The target is an HTH hxlR-type domain-containing protein from Actinomycetota, possibly a single domain of it: MAQPDDPGCSTVKAVEVVGERWTLFVLREALVGASRFSEFRARLGIASDVLAARLSKLVDSGLMARQSYREPGQRPRDCYRLTESGRQLGVVLCALQEWGDEHLPGAPSRVGFRTADGRPVTVRFVDEEGVVIPMDQVRAERS

The starting design is a 70-residue minibinder: MTAKELAKRLSPEQRDEVVAAFREDDDDNEDLVIALEVYKELRKIDPSLSSDNAEGLATLREMAEEIKAE

This is the structural model for those sequences.
């Protein structure tokens, strides 16, 4: 195609869902345990209408699920939790943060990715046998 | 459809949900997400309504004003 991108390709579809920075920041906060509307608002300093639009889109796209919860003596409330598909974006966020930390000026990222026992993790290319491949040995090719 | 016409298509429960989403004294306004679900149902009735959630919220705010003015 001579066009910039095919609207139906997977990369274009992914960018349409997560290509706004507030959307990525909502996903980041969800990865570290935010689930209530008020938590997202407080952690992000985001306007309520912007947050509502982003949460609604994430639910519609299948990256988050809206779930009801109730504490004794209180009316039901909703929380917003990552689906399995949404959790898998953690590797994308980690790679974005690693690149930004290395190549752009500013403070380090405020979210770290770790194993369950607290060891830091990084994102690497691996081949089909699980061997880590350095970037200078990786080529991008047009399909 | 206008905001007034759309407001007339809502059930009483949906009208309450839309009005609740735009109360000024509620800092934690998760009701905006609920109102967007109402808007999604309205888009089934009037497919010319925008699929953009920011424009949807603007339409919902106008509907809430029409309902309050009744």
């Amino acid at each position: 195609m001579a066009q910039p991108d095919d609207p139906g390709c997977s990369t274009v579809k992914a960018v349409e869902v997560v290509g706004e920075r507030w959307t990525l920041f909502v996903l980041r906060e969800a990865l570290v345990g935010a689930s209530r509307f008020s938590e997202f608002r407080a952690r992000l300093g985001i306007a309520s209408d912007v947050l509502a639009a982003r949460l609604s889109k994430l639910v519609d796209s299948g990256l988050m699920a809206r779930q009801s919860y109730r504490e004794p003596g209180q009316r039901p409330r909703d929380c917003y939790r990552l689906t399995e598909s949404g959790r898998q974006l953690g590797v994308v966020l980690c790679a974005l943060q690693e690149w930004g930390d290395e190549h752009l000026p500013g403070a380090p990222s405020r979210v770290g990715f770790r194993t369950a026992d607290g060891r830091p993790v990084t994102v690497r290319f691996v081949d089909e046998e699980g061997v880590v491949i350095p970037m200078d040995q990786v080529r991008a090719e047009r399909s | 459809m206008t905001a007034k016409e759309l407001a007339k298509r809502l059930s009483p429960e949906q009208r309450d949900e839309v009005v609740a989403a735009f109360r000024e004294d509620d800092d934690d306004n998760e009701d905006l997400v609920i109102a967007l679900e109402v808007y999604k149902e309205l888009r089934k009735i009037d497919p010319s309504l925008s699929s953009d959630n920011a424009e949807g919220l603007a339409t919902l705010r106008e509907m809430a004003e029409e309902i309050k003015a009744e």

The binder meets the target through its third and fourth helices. Binder Leu32, Val33 and Leu36 surround target Ala52, with Val33 also reaching the target's aromatic Phe37 and Tyr80. Charged target residues, including Asp49, Asp60 and several arginines, lie around this patch.

All structures and changes in binding here come from computed predictions of the interface, with nothing measured in a laboratory. Each round edits the best design so far, initially the starting binder.

## Round 1

What follows from changing leucine 32 to isoleucine and valine 33 to glutamate?

Result: Computed binding goes down sharply, and the variant cannot be placed reliably. Leu32 originally lies against target Ser48, Asp49 and Ala52. Putting a charge in Val33's hydrophobic niche is a plausible cause, though neither edit is tested alone.

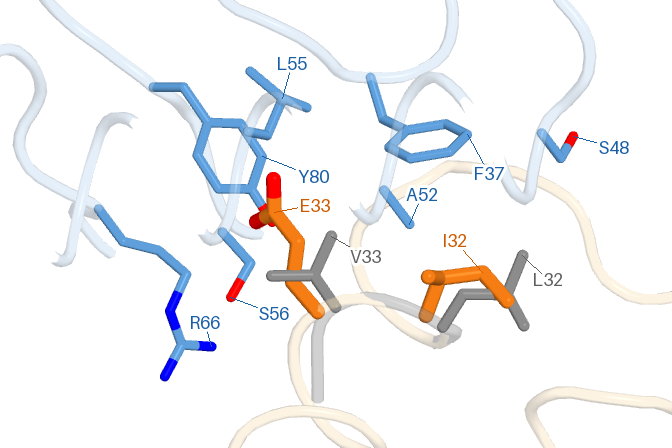
Leucine 32 to isoleucine and valine 33 to glutamate, overlaid on the earlier pose, with old side chains gray, new ones orange and target residues including Phe37, Ala52 and Tyr80 blue. Only one of the repeated predictions is pictured each time, with dashes for its possible hydrogen bonds; some don't hold up in repeat predictions, and the text doesn't count them.

## Round 2

How does glutamate 30 to serine fare?

Result: The variant is a poorer predicted binder, with an uncertain placement. Glu30 rests against target Phe37, and serine may be too short to replace that contact.

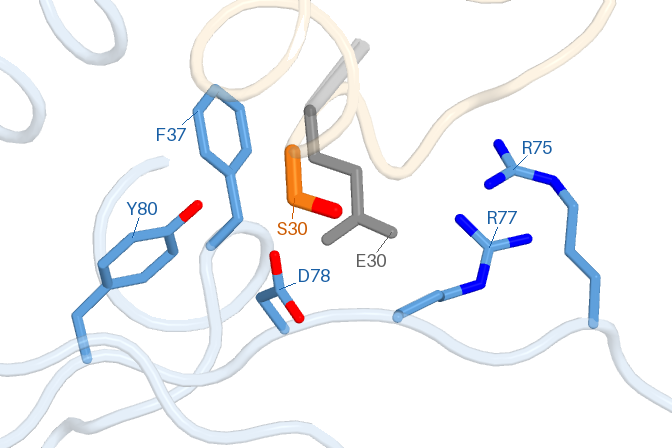
Glutamate 30 to serine, near target Phe37 and Arg77.

## Round 3

What about glutamate 30 to proline with leucine 32 to valine?

Result: The modelled interface deteriorates badly, leaving no dependable arrangement. Both edits shorten side chains that touch the target, at its Phe37 and Ala52 respectively, so either could be responsible.

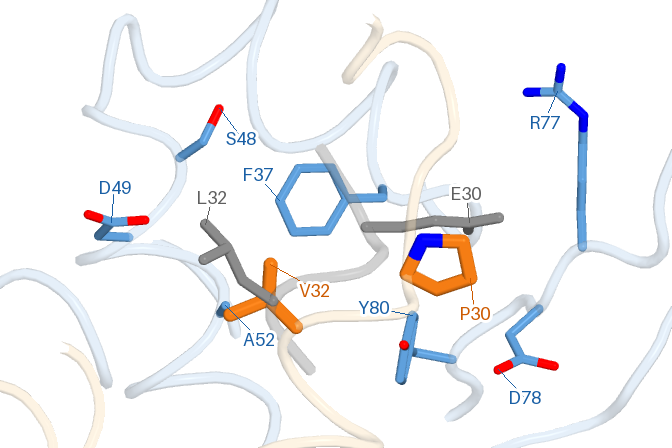
Glutamate 30 to proline and leucine 32 to valine, near target Phe37 and Ala52.

## Round 4

What does asparagine 29 to tyrosine do?

Result: The design is predicted to bind far more weakly, and its position becomes unclear. Asn29 only grazes target Phe37 and Ser48, but its location may suit a small polar group better than a large ring.

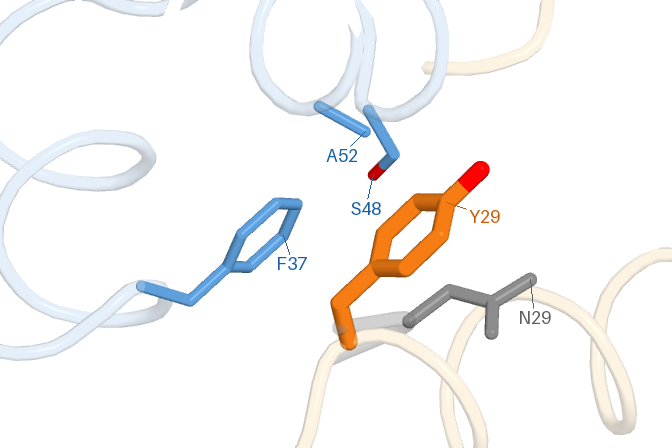
Asparagine 29 to tyrosine, near target Phe37 and Ser48.

## Round 5

How do aspartate 28 to histidine and leucine 57 to valine fare together?

Result: Computed binding drops steeply. Asp28 normally meets target Ser38, and Leu57 meets target Asp49. Either contact may suffer, but the new complex is too uncertain to tell.

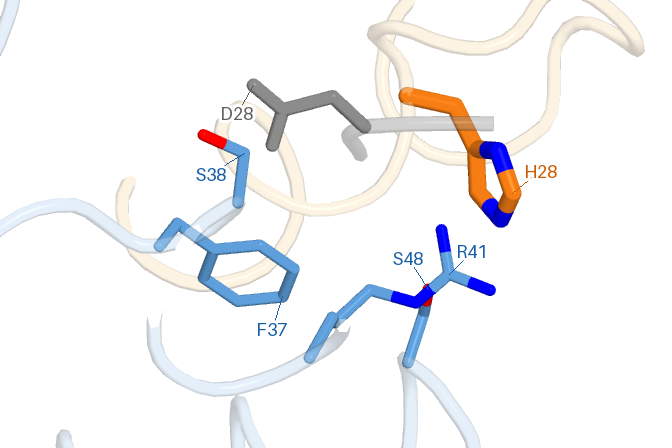
Aspartate 28 to histidine, overlaid on the earlier pose near target Ser38 and Arg41.

## Round 6

What is the effect of glutamate 37 to tyrosine?

Result: Computed binding goes down, with no reliable docking. Glu37 sits close to the like charge of target Asp60, so removing that apparent repulsion seems insufficient. The position may prefer an acid or less bulk.

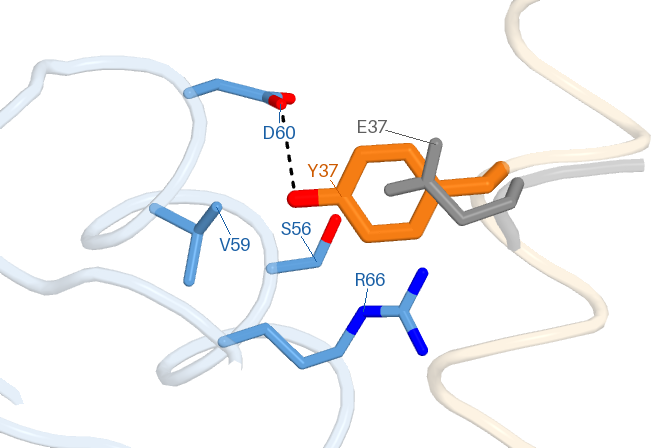
Glutamate 37 to tyrosine, near target Asp60 and Arg66.

## Round 7

What happens with aspartate 31 to phenylalanine and valine 33 to alanine?

Result: This is a much poorer predicted binder, without a trustworthy placement. Asp31 only brushes target Arg75, whereas Val33 sits among target Phe37, Ala52 and Tyr80. Shrinking the valine may leave a gap, although the pairing obscures the cause.

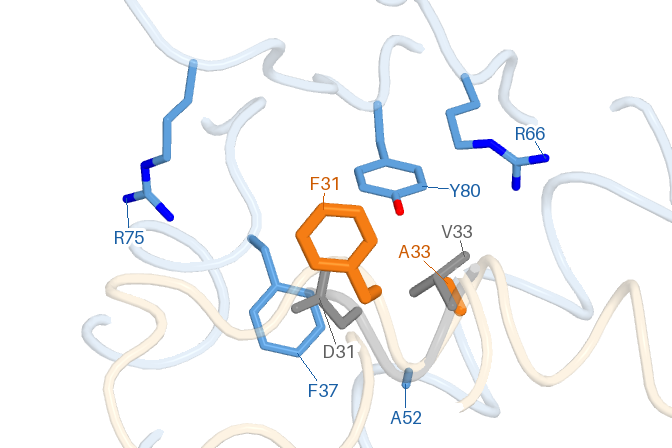
Aspartate 31 to phenylalanine and valine 33 to alanine, near target Arg75, Phe37 and Tyr80.

## Round 8

What comes of glutamate 30 to lysine with leucine 36 to glutamate?

Result: The modelled interface deteriorates severely, and its geometry becomes doubtful. One edit reverses a charge beside target Phe37; the other puts an acid where leucine covers target Ala52 and Ser56. Both could be costly.

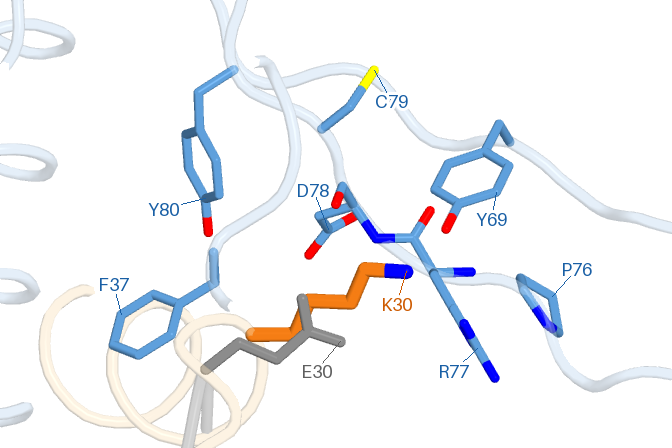
Glutamate 30 to lysine, overlaid on the earlier pose near target Phe37 and Arg77.

## Round 9

How do aspartate 31 to tyrosine and glutamate 37 to aspartate fare?

Result: Computed binding goes up, and both edits are carried forward. Tyr31 lies against target Arg75 and Pro76, a loop that aspartate hardly reaches. Asp37 exchanges glutamate's proximity to target Asp60 for a salt bridge with target Arg66. Val33 also gains contact with that arginine, and Glu30 hydrogen-bonds to the backbone of target Asp78. Broader packing and better charge pairing may both contribute.

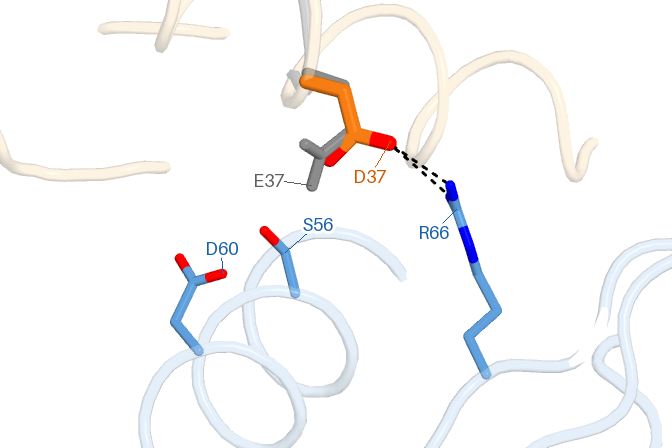
Glutamate 37 to aspartate, near target Asp60 and Arg66.

## Round 10

What follows from glutamate 30 to histidine and isoleucine 34 to tryptophan?

Result: Computed binding is essentially unchanged, and neither edit is kept. His30 retains glutamate's contact with target Arg77 but loses target Phe37 and Asp78. Replacing a marginal isoleucine, Trp34 rests on target Pro76 and hydrogen-bonds to target Asp78. Gains and losses may cancel.

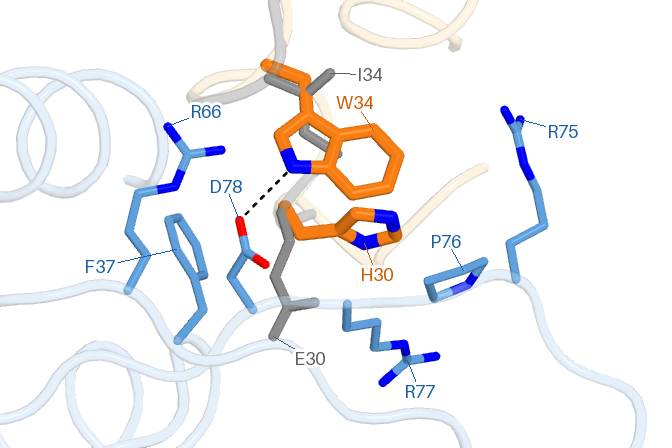
Glutamate 30 to histidine and isoleucine 34 to tryptophan, near target Pro76, Arg77 and Asp78.

## Round 11

What does glutamate 30 to serine do with Tyr31 and Asp37 present?

Result: The variant is predicted to bind more weakly than the best design so far. Glu30 touches target Phe37, Arg77 and Asp78, whereas serine merely skims target Phe37 and Tyr80. Reach again seems to matter.

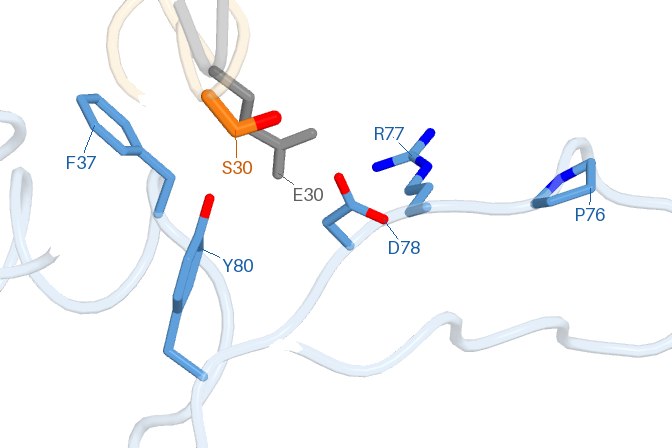
Glutamate 30 to serine, near target Phe37, Asp78 and Tyr80.

## Round 12

What about leucine 32 to methionine with alanine 54 to methionine?

Result: The modelled interface improves, making this the best design so far. Met32 keeps leucine's contact with target Ala52 and trades target Ser48 for Asp49. Ala54 has no consistent partner, but Met54 reaches target Asp49, Val50 and Ala53. Long, flexible side chains may fit this target helix well, though their separate contributions are unknown.

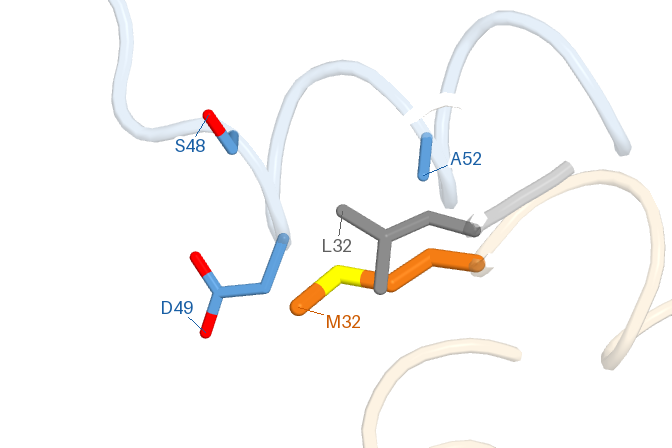
Leucine 32 to methionine, near target Ser48, Asp49 and Ala52.

## Round 13

What happens with aspartate 27 to glutamine and leucine 57 to arginine?

Result: Computed binding falls a long way, and no convincing complex emerges. Asp27 makes backbone hydrogen bonds with target Arg41 and Ser48, and Leu57 touches target Asp49. Arginine might seem a natural partner for that acid, but this pair shows no such benefit.

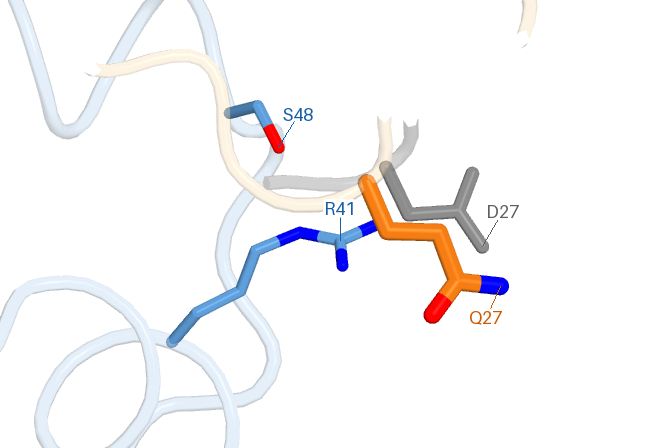
Aspartate 27 to glutamine, near target Arg41 and Ser48.

## Round 14

How do glutamate 30 to lysine and aspartate 37 to asparagine fare?

Result: They give a far poorer predicted binder, uncertainly placed. In the best design so far, Glu30 and Asp37 form salt bridges with target Arg77 and Arg66 respectively. Removing both negative charges probably undoes this pairing.

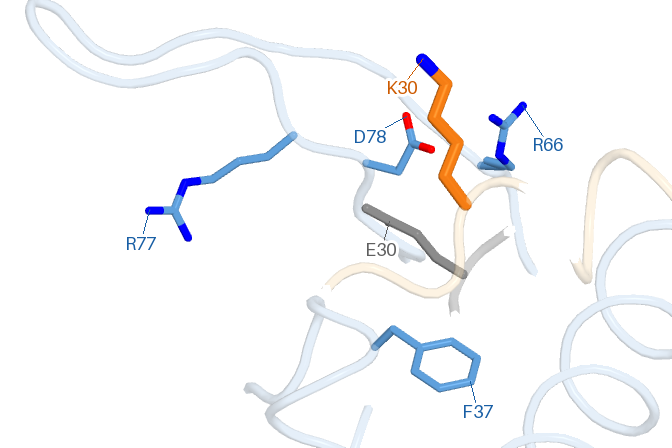
Glutamate 30 to lysine, near target Arg77 and Asp78.

## Round 15

What is the effect of asparagine 29 to valine?

Result: The modelled interface deteriorates greatly. Valine makes fuller contact than asparagine, meeting target Phe37, Ser48 and Ala52, but Val33 loses target Tyr80. As with tyrosine, a more hydrophobic residue here may disturb the neighbouring fit.

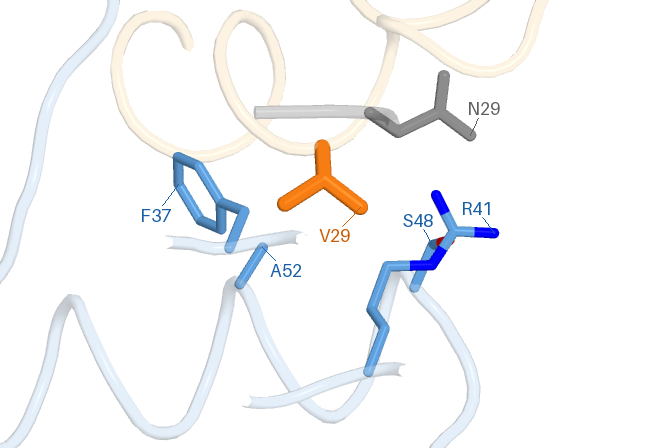
Asparagine 29 to valine, near target Phe37, Ser48 and Ala52.

## Round 16

What does aspartate 37 to arginine do?

Result: Computed binding goes down. The salt bridge with target Arg66 gives way to adjacent positive charges, and Val33 loses its contact with that residue. This single edit supports a preference for an acid here.

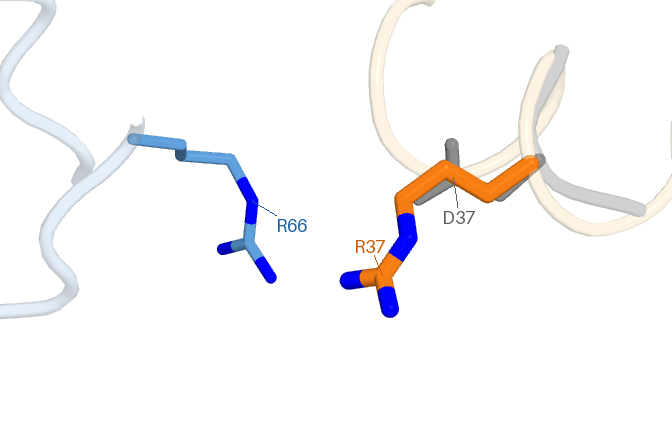
Aspartate 37 to arginine, near target Arg66.

## Round 17

What comes of glutamate 30 to serine with methionine 54 to alanine?

Result: The design is predicted to bind more weakly. Ser30 hydrogen-bonds to target Asp78 and Tyr80 but forfeits the bridge to target Arg77, while Ala54 gives up methionine's packing on the target helix. The new bonds apparently cannot compensate.

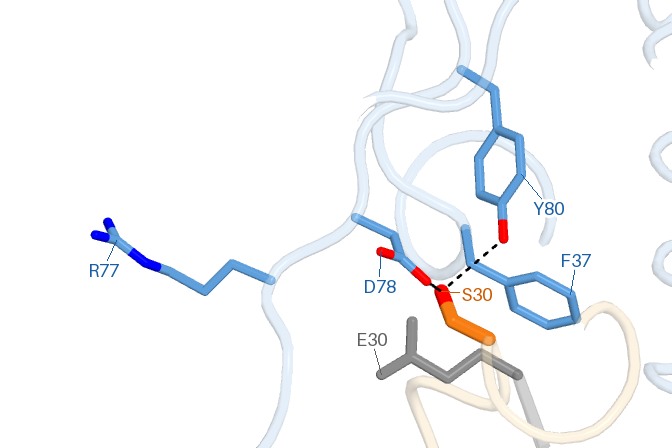
Glutamate 30 to serine, near target Arg77, Asp78 and Tyr80.

## Round 18

What about aspartate 28 to asparagine with asparagine 53 to isoleucine?

Result: Computed binding goes down sharply. Position 28 loses touch with target Ser38. Ile53 still meets target Ala53 but lacks asparagine's hydrogen bond to its backbone, and Met54 slips off target Val50 and Ala53. That bond may help seat the binder's fourth helix, although either edit could matter.

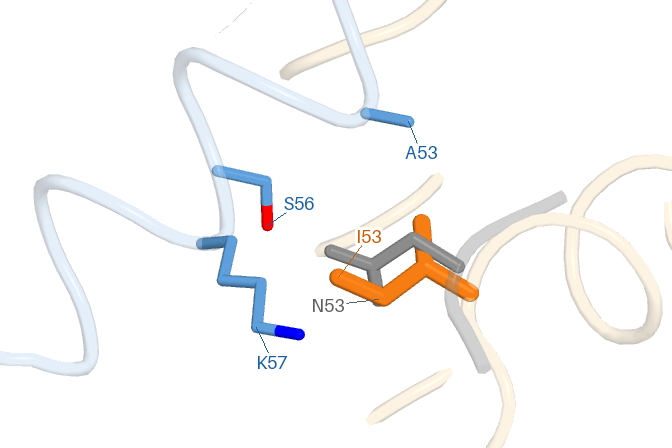
Asparagine 53 to isoleucine, near target Ala53, Ser56 and Lys57.

## Round 19

How does isoleucine 34 to proline fare?

Result: The design is predicted to bind more tightly, and the edit is kept. Both side chains only graze target Arg66, so direct contacts do not explain the gain. Elsewhere, Asp27 gains a backbone hydrogen bond with target Arg77, and Val33 reaches target Ser56. Proline may subtly reshape the binder's backbone.

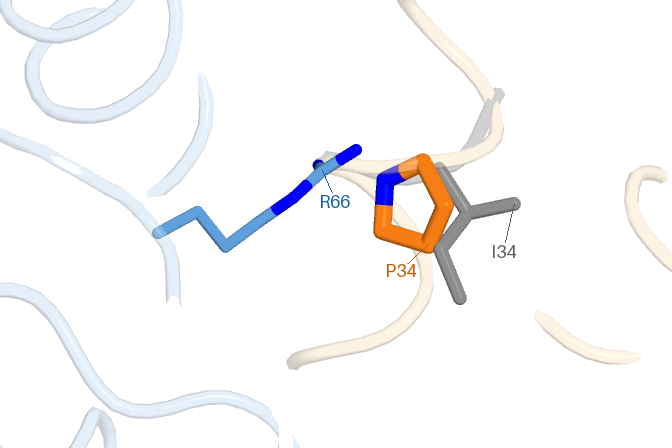
Isoleucine 34 to proline, near target Arg66.

## The resulting design

The best design overall is a far better predicted binder than the start, with a confidently modelled interface, and carries Tyr31, Met32, Pro34, Asp37 and Met54: MTAKELAKRLSPEQRDEVVAAFREDDDDNEYMVPALDVYKELRKIDPSLSSDNMEGLATLREMAEEIKAE

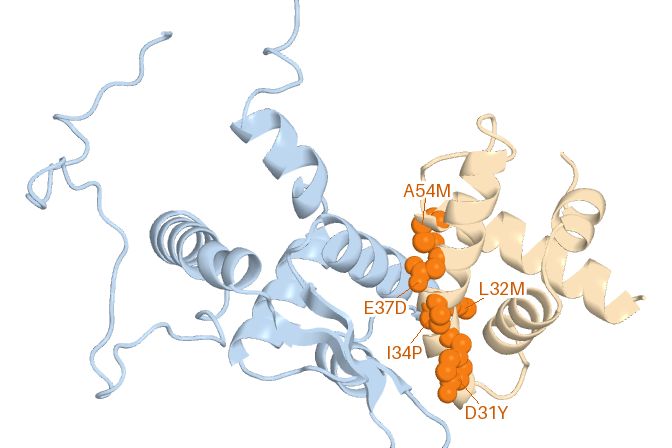
The whole final complex, with the target pale blue, the binder pale orange and side chains that differ from the start as orange spheres.

The predictions favor a hydrophobic centre on the binder: Val33 against target Phe37, Ala52 and Tyr80, with Met32, Leu36, Met54 and Leu57 along the target helix spanning Asp49 to Ser56. Around it they favor complementary charges, pairing binder Glu30, Asp37, Asp28 and Lys40 with target Arg77, Arg66, Arg75 and Asp60 respectively. Small polar residues suit binder positions 29 and 53, where asparagines hydrogen-bond to target Ser48 and the backbone of target Ala53. Binder Tyr31 offers a ring to the target's Arg75 loop, and proline is favored at 34, perhaps for its backbone shape.

The predictions disfavor serine at binder position 30, tyrosine or valine at 29, and tyrosine or arginine at 37. Less directly, paired edits warn against charges at 33, 36 or 57, shrinking Val33 or Met54, and losing Asn53's hydrogen bond.